Q: The target is nucleoside kinase from Ferroacidibacillus organovorans, and the binder is an 84-residue minibinder.
Target sequence: MIVLNKLPLFIVTGSSGSGKTHVIPELRKLLPEYDVFDVDIIWDGKQDWQVVKNNWFRVARSIAESGRCTVLCGTILPWEAEKYDQFESFSRVYFLNLHCDSDVRRERLIKRGWTEEQVVEYQTFAQWLLDNANSKFDPPMPTIDTSNTPPDEVASAIAGWIQSLVN
Starting binder sequence: MKKKKLNKKLTKEEKKRAEELKDKLVRMAKEGGDEEEMEKARNELLEIIGIDRYYEFAYSINFTEEEQFKFLRGGYRFWLRENQ

Co-folded model of the target and the binder:
């Protein structure tokens, strides 16, 4: 076994409708040495979500063995990640929250075909996450607003966050 | 104080009751159940464990999107009304 320095893992999380998917193309342009994934690309509607997320950590660990960091975009929360079998294979797992205003989230989720009751439920989770991101987690989970910020500027902020953590 | 303690310590009895309510709600979300019975169980669970532990549990369970919604629906709004 070759002894390797552990690399960090970066998670861009947030409640449904926060804009996680829209930033990915721009983020890839800004971080060509990173591998950026939408966690939903392997979801087939039948799999156990905890198994899918655990497998993403295994993929990221395998990529890290080649010396490359991974950015996972999807609703993965710190207390879930701590239970995954490869969590300790990273030097640190960093979380960033994407957030948007309730009216913007409503518009996005209604276009997705969601009911009003569903929209309200995930608006309330988004608010809880916003209110607790700084105080509940260690390290704190910074929040980037996507309500009125173009995807390229959101991606620039995310890339800046990642760069601040690797130095 | 940089972090607030958001979760109060639960008694042994509260922990036992909370686990019973969690099991009941998960079963009803996955298999179906009376909406009024689910609402009562959800509200009691929230009064025992609070919103933080409620979300931590709901987002740690193997739910489909529909099952998670059935588990969650209306709970946070109830909790806000009772804690404002």
């Amino acid at each position: 076994m070759i002894v390797l320095n552990k690399l960090p893992l970066f998670i861009v999380t947030g409640s449904s409708g926060s804009g996680k998917t829209h930033v990915i193309p721009e983020l890839r342009k800004l971080l060509p040495e990173y591998d950026v994934f939408d966690v939903d690309i392997i979801w087939d509607g039948k799999q156990d979500w905890q198994v899918v997320k655990n497998n993403w950590f295994r993929v990221a660990r395998s990529i890290a063995e080649s010396g490359r960091c991974t950015v996972l975009c999807g609703t993965i929360l710190p207390w879930e990640a701590e239970k995954y079998d490869q969590f300790e294979s990273f030097s640190r797992v960093y979380f960033l929250n994407l957030h948007c205003d309730s009216d913007v989230r409503r518009e996005r989720l209604i276009k997705r075909g969601w009911t009003e009751e569903q929209v309200v439920e995930y608006q309330t989770f988004a608010q809880w996450l916003l209110d607790n991101a700084n105080s509940k987690f260690d390290p704190p989970m910074p929040t980037i607003d996507t309500s009125n910020t173009p995807p390229d500027e959101v991606a620039s902020a995310i890339a800046g966050w990642i760069q601040s953590l690797v130095n | 104080m940089k972090k607030k303690k958001l979760n109060k310590k639960l008694t042994k009895e509260e922990k036992k009751r909370a686990e019973e309510l969690k099991d009941k709600l998960v079963r009803m979300a996955k298999e179906g159940g009376d909406e009024e019975e689910m609402e009562k169980a959800r509200n009691e669970l929230l009064e025992i464990i609070g919103i933080d532990r409620y979300y931590e549990f709901a987002y740690s369970i193997n739910f489909t999107e529909e099952e998670q919604f059935k588990f969650l629906r209306g709970g946070y709004r109830f909790w806000l009304r009772e804690n404002q």
Structures and outcomes here are computed, not measured: each change in binding reflects how favorably a structure prediction model rates that variant's interface. The first edit is I61T, in a binder loop. What does I61 do beforehand?

A: Binder I61 has no steady contact with the target. With T61, the mutant is predicted to bind more tightly than the starting design, so it becomes the template. The new side chain only grazes target Q50, which hardly accounts for the gain. One possible reason is that a polar threonine suits an exposed loop better than a greasy isoleucine.

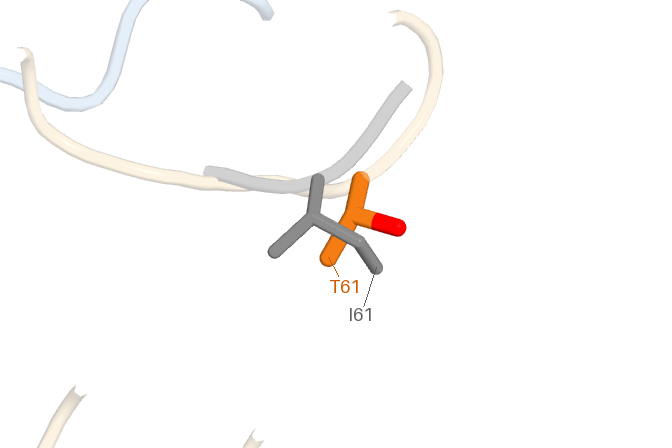
Close-up of I61T, with the old side chain gray and the new one orange; no target residue is near enough to be drawn in blue. Throughout, dashed lines are the polar contacts of just the one model drawn; the text goes by what most predictions agree on, which may be fewer bonds.

Q: Next is Y76R, in the binder's last helix. What is the tyrosine touching?

A: Binder Y76 lies against target T124. Predicted affinity falls with arginine there, and the template keeps its tyrosine. R76 makes only a slight contact with T124, probably because a flexible, charged chain is a poor substitute for a flat aromatic ring.

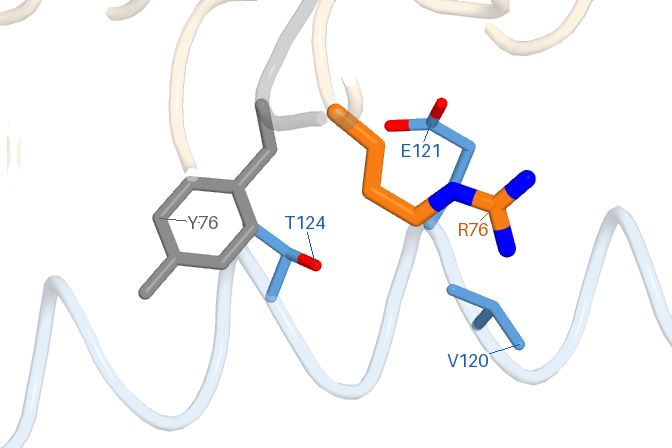
Close-up of Y76R with target residues V120, E121 and T124.

Q: What about Y59N, in the binder's third helix?

A: Binder Y59 is surrounded by target T75, L77, W79 and F125, and its backbone hydrogen-bonds to target W79. With asparagine, the modelled interface deteriorates badly, and the edit is dropped. The model no longer places the mutant on the target with confidence, so there are no new contacts to interpret. Asparagine is small and polar, and likely can't fill a pocket lined with greasy and aromatic side chains.

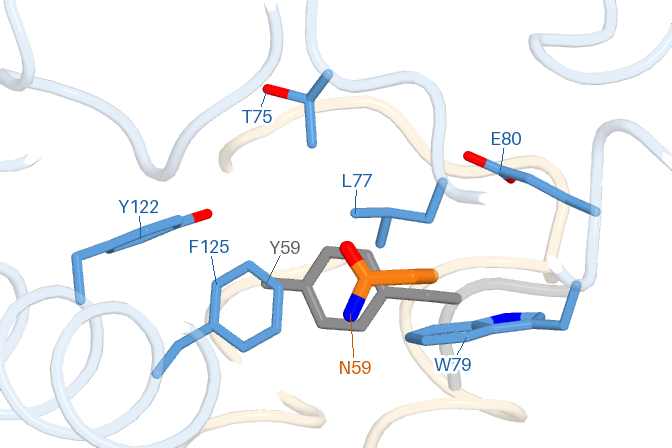
Close-up of Y59N with target residues T75, L77, W79, E80, Y122 and F125.

Q: E65S replaces a charged residue with a small polar one in the binder's fourth helix. What does E65 contact?

A: It rests against target W43. The mutant is more likely to bind, by the model, and E65S joins I61T in the template. S65 stays against W43 and adds a hydrogen bond to target W49, while binder D52 now also touches target K136. A short, uncharged side chain probably sits more easily beside these two tryptophans than glutamate does.

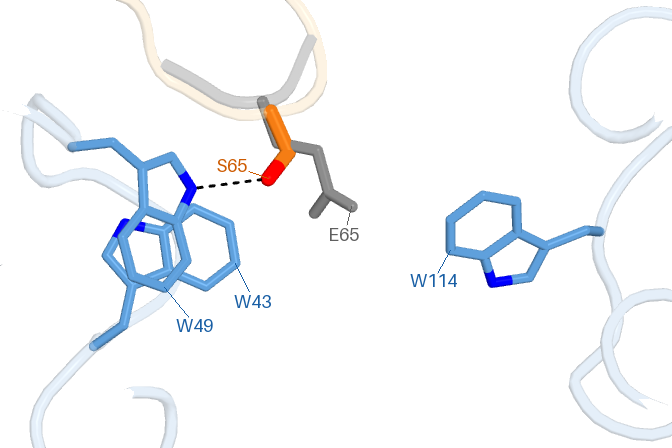
Close-up of E65S with target residues W43, W49 and W114.

Q: Then E56N, back in the third helix. Does E56 use its side chain?

A: Partly. Binder E56 packs against target W79, but its hydrogen bond to W79 comes from the backbone. The edit leaves predicted affinity about where it was, so the template stays the same. N56 keeps both the packing and the backbone bond, which suggests that the negative charge matters little here.

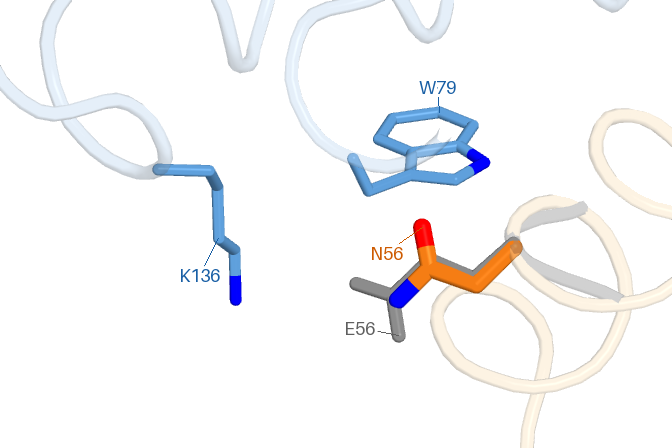
Close-up of E56N with target residues W79 and K136.

Q: F69P puts a proline in the fourth helix. What would be given up?

A: Binder F69 packs against target E117, Q118 and E121. The mutant is predicted to bind far more weakly, and F69 stays. P69 only skims target E121 and Y122. Elsewhere, S65 loses its hydrogen bond to target W49 and D52 its contact with K136, though the backbones of binder Y59 and R73 gain bonds to target Q50 and E121. Proline offers much less surface than phenylalanine and also tends to disrupt helices, so the edit can't show which matters more.

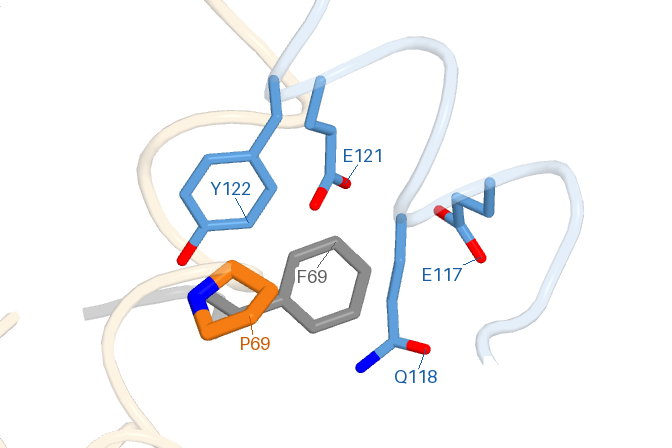
Close-up of F69P with target residues E117, Q118, E121 and Y122.

Q: Position 59 again, this time Y59F. That removes only the hydroxyl from the ring that sits among target T75, L77, W79 and F125. Does it matter?

A: Hardly, by the model: the mutant rates about the same as the template, which is left as it is. F59 still packs on L77, W79 and F125, trades T75 for E80, and has a backbone hydrogen bond to target Q50. The ring seems to count for more than the hydroxyl.

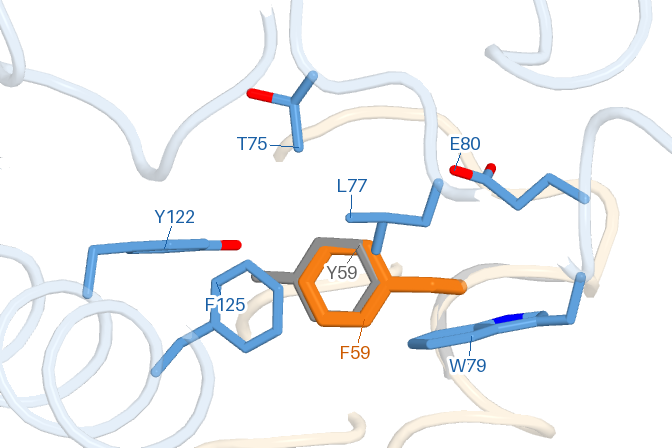
Close-up of Y59F with target residues T75, L77, W79, E80, Y122 and F125.

Q: D52P is another proline, now in the third helix. What does D52 contribute?

A: Binder D52 hydrogen-bonds to target W128, packs against it, and forms a salt bridge with target K136. Predicted affinity drops sharply with proline, and the template keeps D52. P52 barely reaches W128 or K136, the binder shifts on the target, and the backbone bond from binder G74 to target E121 disappears. Proline has no charge to offer the lysine, which probably explains part of the loss.

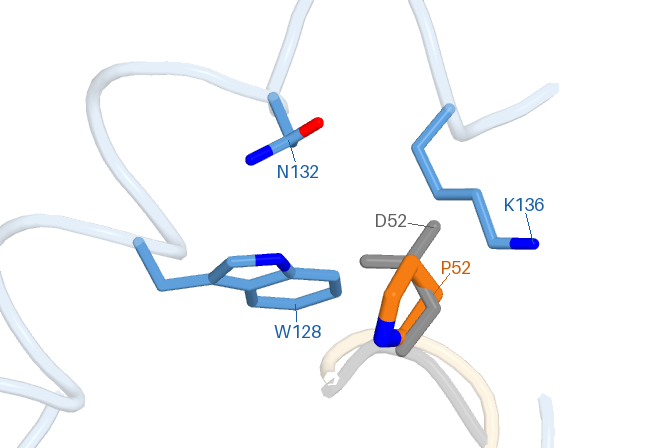
Close-up of D52P with target residues W128, N132 and K136.

Q: L72Y enlarges a side chain near the end of the fourth helix. What is L72 resting on?

A: Target E121 and Y122. The modelled interface is much worse with tyrosine, so L72 remains. Yet Y72 keeps both neighbors and adds target F125, and binder Y55, Y76 and W79 pick up contacts too. On the other side, binder Q68 loses its hydrogen bond to target Y122, and T64 its contact with K46. The contact list doesn't fully explain so large a drop; the extra bulk may be forcing its neighbors out of place.

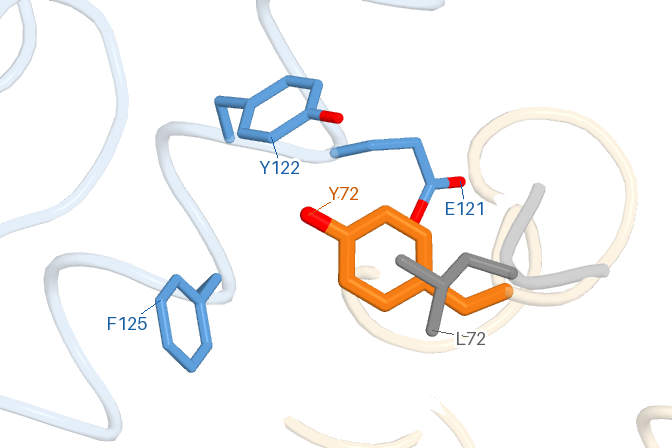
Close-up of L72Y with target residues E121, Y122 and F125.

Q: Y76H returns to the tyrosine beside target T124, the one that was tried as arginine. Does histidine do any better?

A: It does better than arginine but no better than tyrosine: the model sees essentially no change, and the template stands. H76 packs on target V120 as well as T124. Histidine is smaller than tyrosine but still aromatic, which may be why it is tolerated where arginine is not.

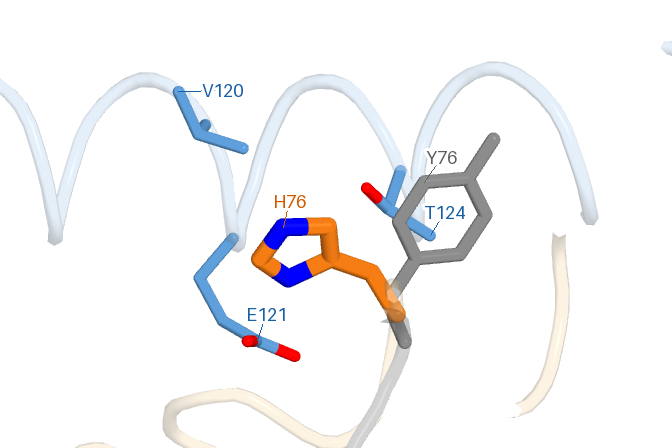
Close-up of Y76H with target residues V120, E121 and T124.

Q: F63L is in the loop before the fourth helix. What does F63 do?

A: Its backbone pairs with the backbone of target W49. The mutant is predicted to bind more weakly, and F63 is kept. L63 makes the same backbone pairing, so the contacts don't explain the loss. The ring may matter in some way they don't capture.

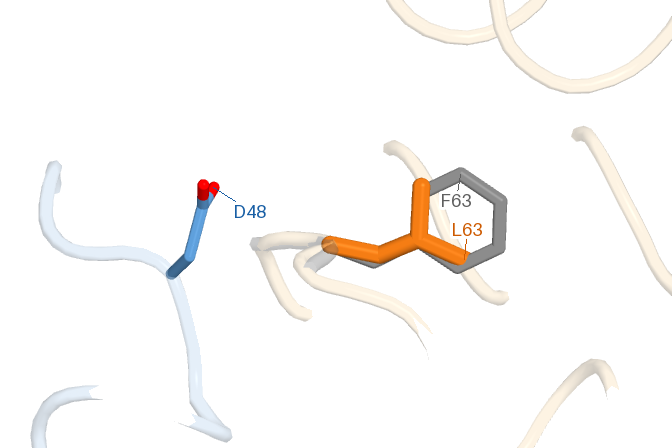
Close-up of F63L with target residue D48.

Q: Y59M tries a flexible, greasy side chain where tyrosine and phenylalanine rate alike. Is greasiness enough, given target T75, L77, W79 and F125 around it?

A: Not quite. The mutant is less likely to bind than the template, by the model, so Y59 stays. M59 still packs on L77, W79 and F125 but loses T75. The loss is smaller than with asparagine, which fits a site that wants a greasy side chain and prefers an aromatic one.

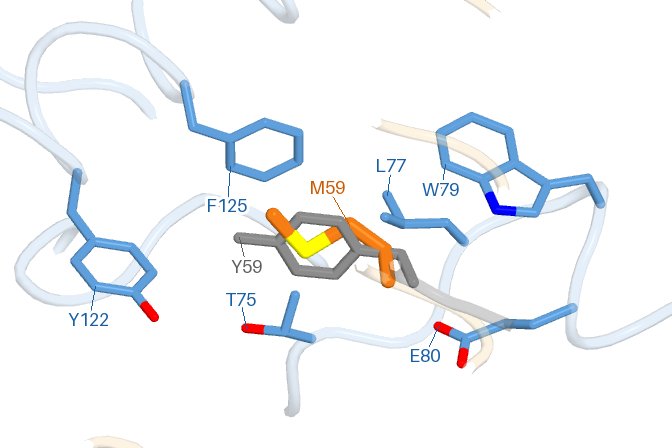
Close-up of Y59M with target residues T75, L77, W79, E80, Y122 and F125.

Q: Y55W swaps one aromatic residue for a larger one. What does Y55 touch?

A: Target F125 and W128. Predicted affinity falls, and the template keeps Y55. W55 holds both contacts and adds T124, and binder Y76 and W79 also gain contacts. However, binder I51 loses target W128 and D52 loses K136. The larger ring probably crowds its neighbors, so more contact at one position doesn't make a better interface.

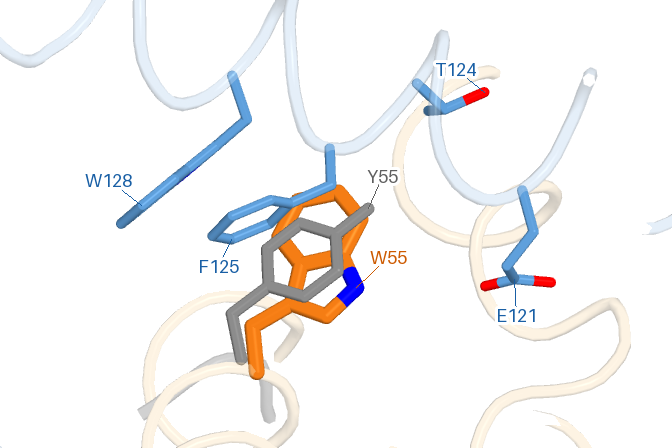
Close-up of Y55W with target residues E121, T124, F125 and W128.

Q: F69R places a positive charge where F69 packs against target E117, Q118 and E121. Could the two glutamates welcome it?

A: The model says no: the mutant is predicted to bind far more weakly, and F69 remains. R69 touches only Q118 and pairs with neither glutamate, though binder Y76 gains a contact with E121. As with proline, the broad phenylalanine surface is lost, and here the added charge doesn't make up for it.

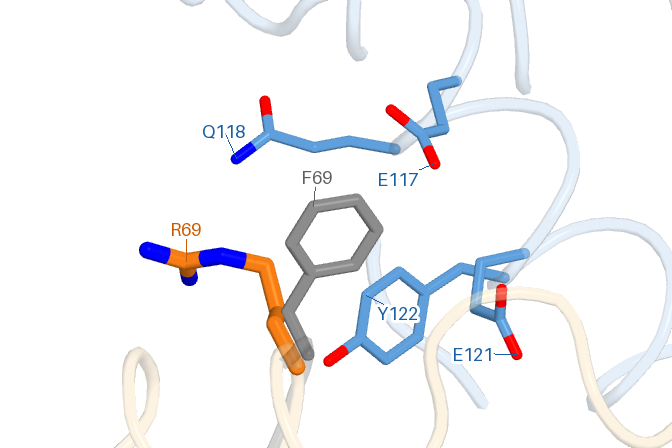
Close-up of F69R with target residues E117, Q118, E121 and Y122.

Q: G75V is at the start of the last helix. What does the glycine do?

A: Binder G75 just brushes target E121. With valine, the modelled interface improves greatly, and the edit is carried forward. The backbone of V75 now hydrogen-bonds to E121. Binder Y55 bonds to the backbone of target F125, the backbone of Y59 bonds to target W79, and Y76 moves from T124 to V120. I51 and L72 lose contacts with target W128 and E121. Valine is less flexible than glycine, so it may hold this turn in a shape that suits binding.

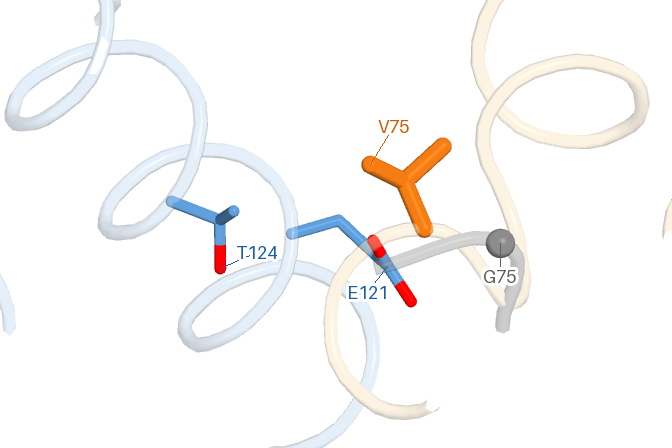
Close-up of G75V with target residues E121 and T124.

Q: Which design comes out on top?

A: The last mutant, which carries I61T, E65S and G75V. It is predicted to bind far more tightly than the starting design, and the model is confident of its interface.
Best design: MKKKKLNKKLTKEEKKRAEELKDKLVRMAKEGGDEEEMEKARNELLEIIGIDRYYEFAYSTNFTSEEQFKFLRGVYRFWLRENQ

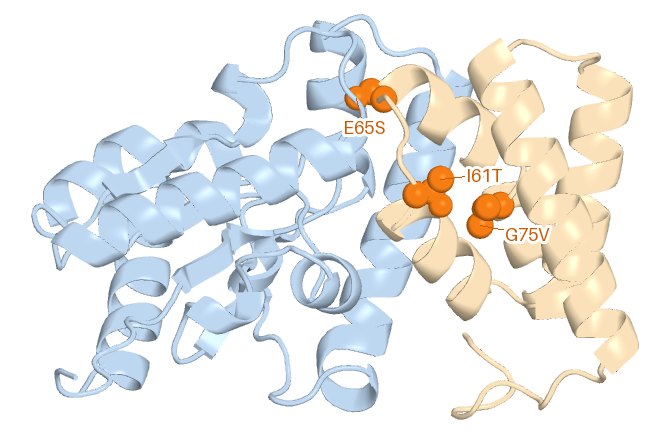
The whole final complex, with the target pale blue, the binder pale orange, and the side chains that differ from the start shown as orange spheres.

Q: What does this target want from a binder?

A: The predictions favor aromatic side chains at the center. Position 59 needs a ring among target L77, W79 and F125: tyrosine and phenylalanine rate alike, methionine is weaker, and asparagine fails. Position 69 favors phenylalanine against E117, Q118 and E121, and neither proline nor arginine replaces it. Position 55 prefers tyrosine to the bulkier tryptophan, and position 76 accepts tyrosine or histidine but not arginine. Phenylalanine beats leucine at 63, for reasons the contacts leave open.

Polar groups help at the edges. Aspartate at 52 serves target W128, with K136 close by, while a small serine at 65 suits W43 and W49. Position 56 tolerates either glutamate or asparagine, since its backbone makes the bond to W79. Threonine at 61 and valine at 75 are also favored, the latter strongly, though the reasons are less certain.

What to avoid is proline at 52 or 69, extra bulk at 55 or 72, and any assumption that more contacts mean tighter predicted binding: L72Y and Y55W both gain contacts and still rate worse.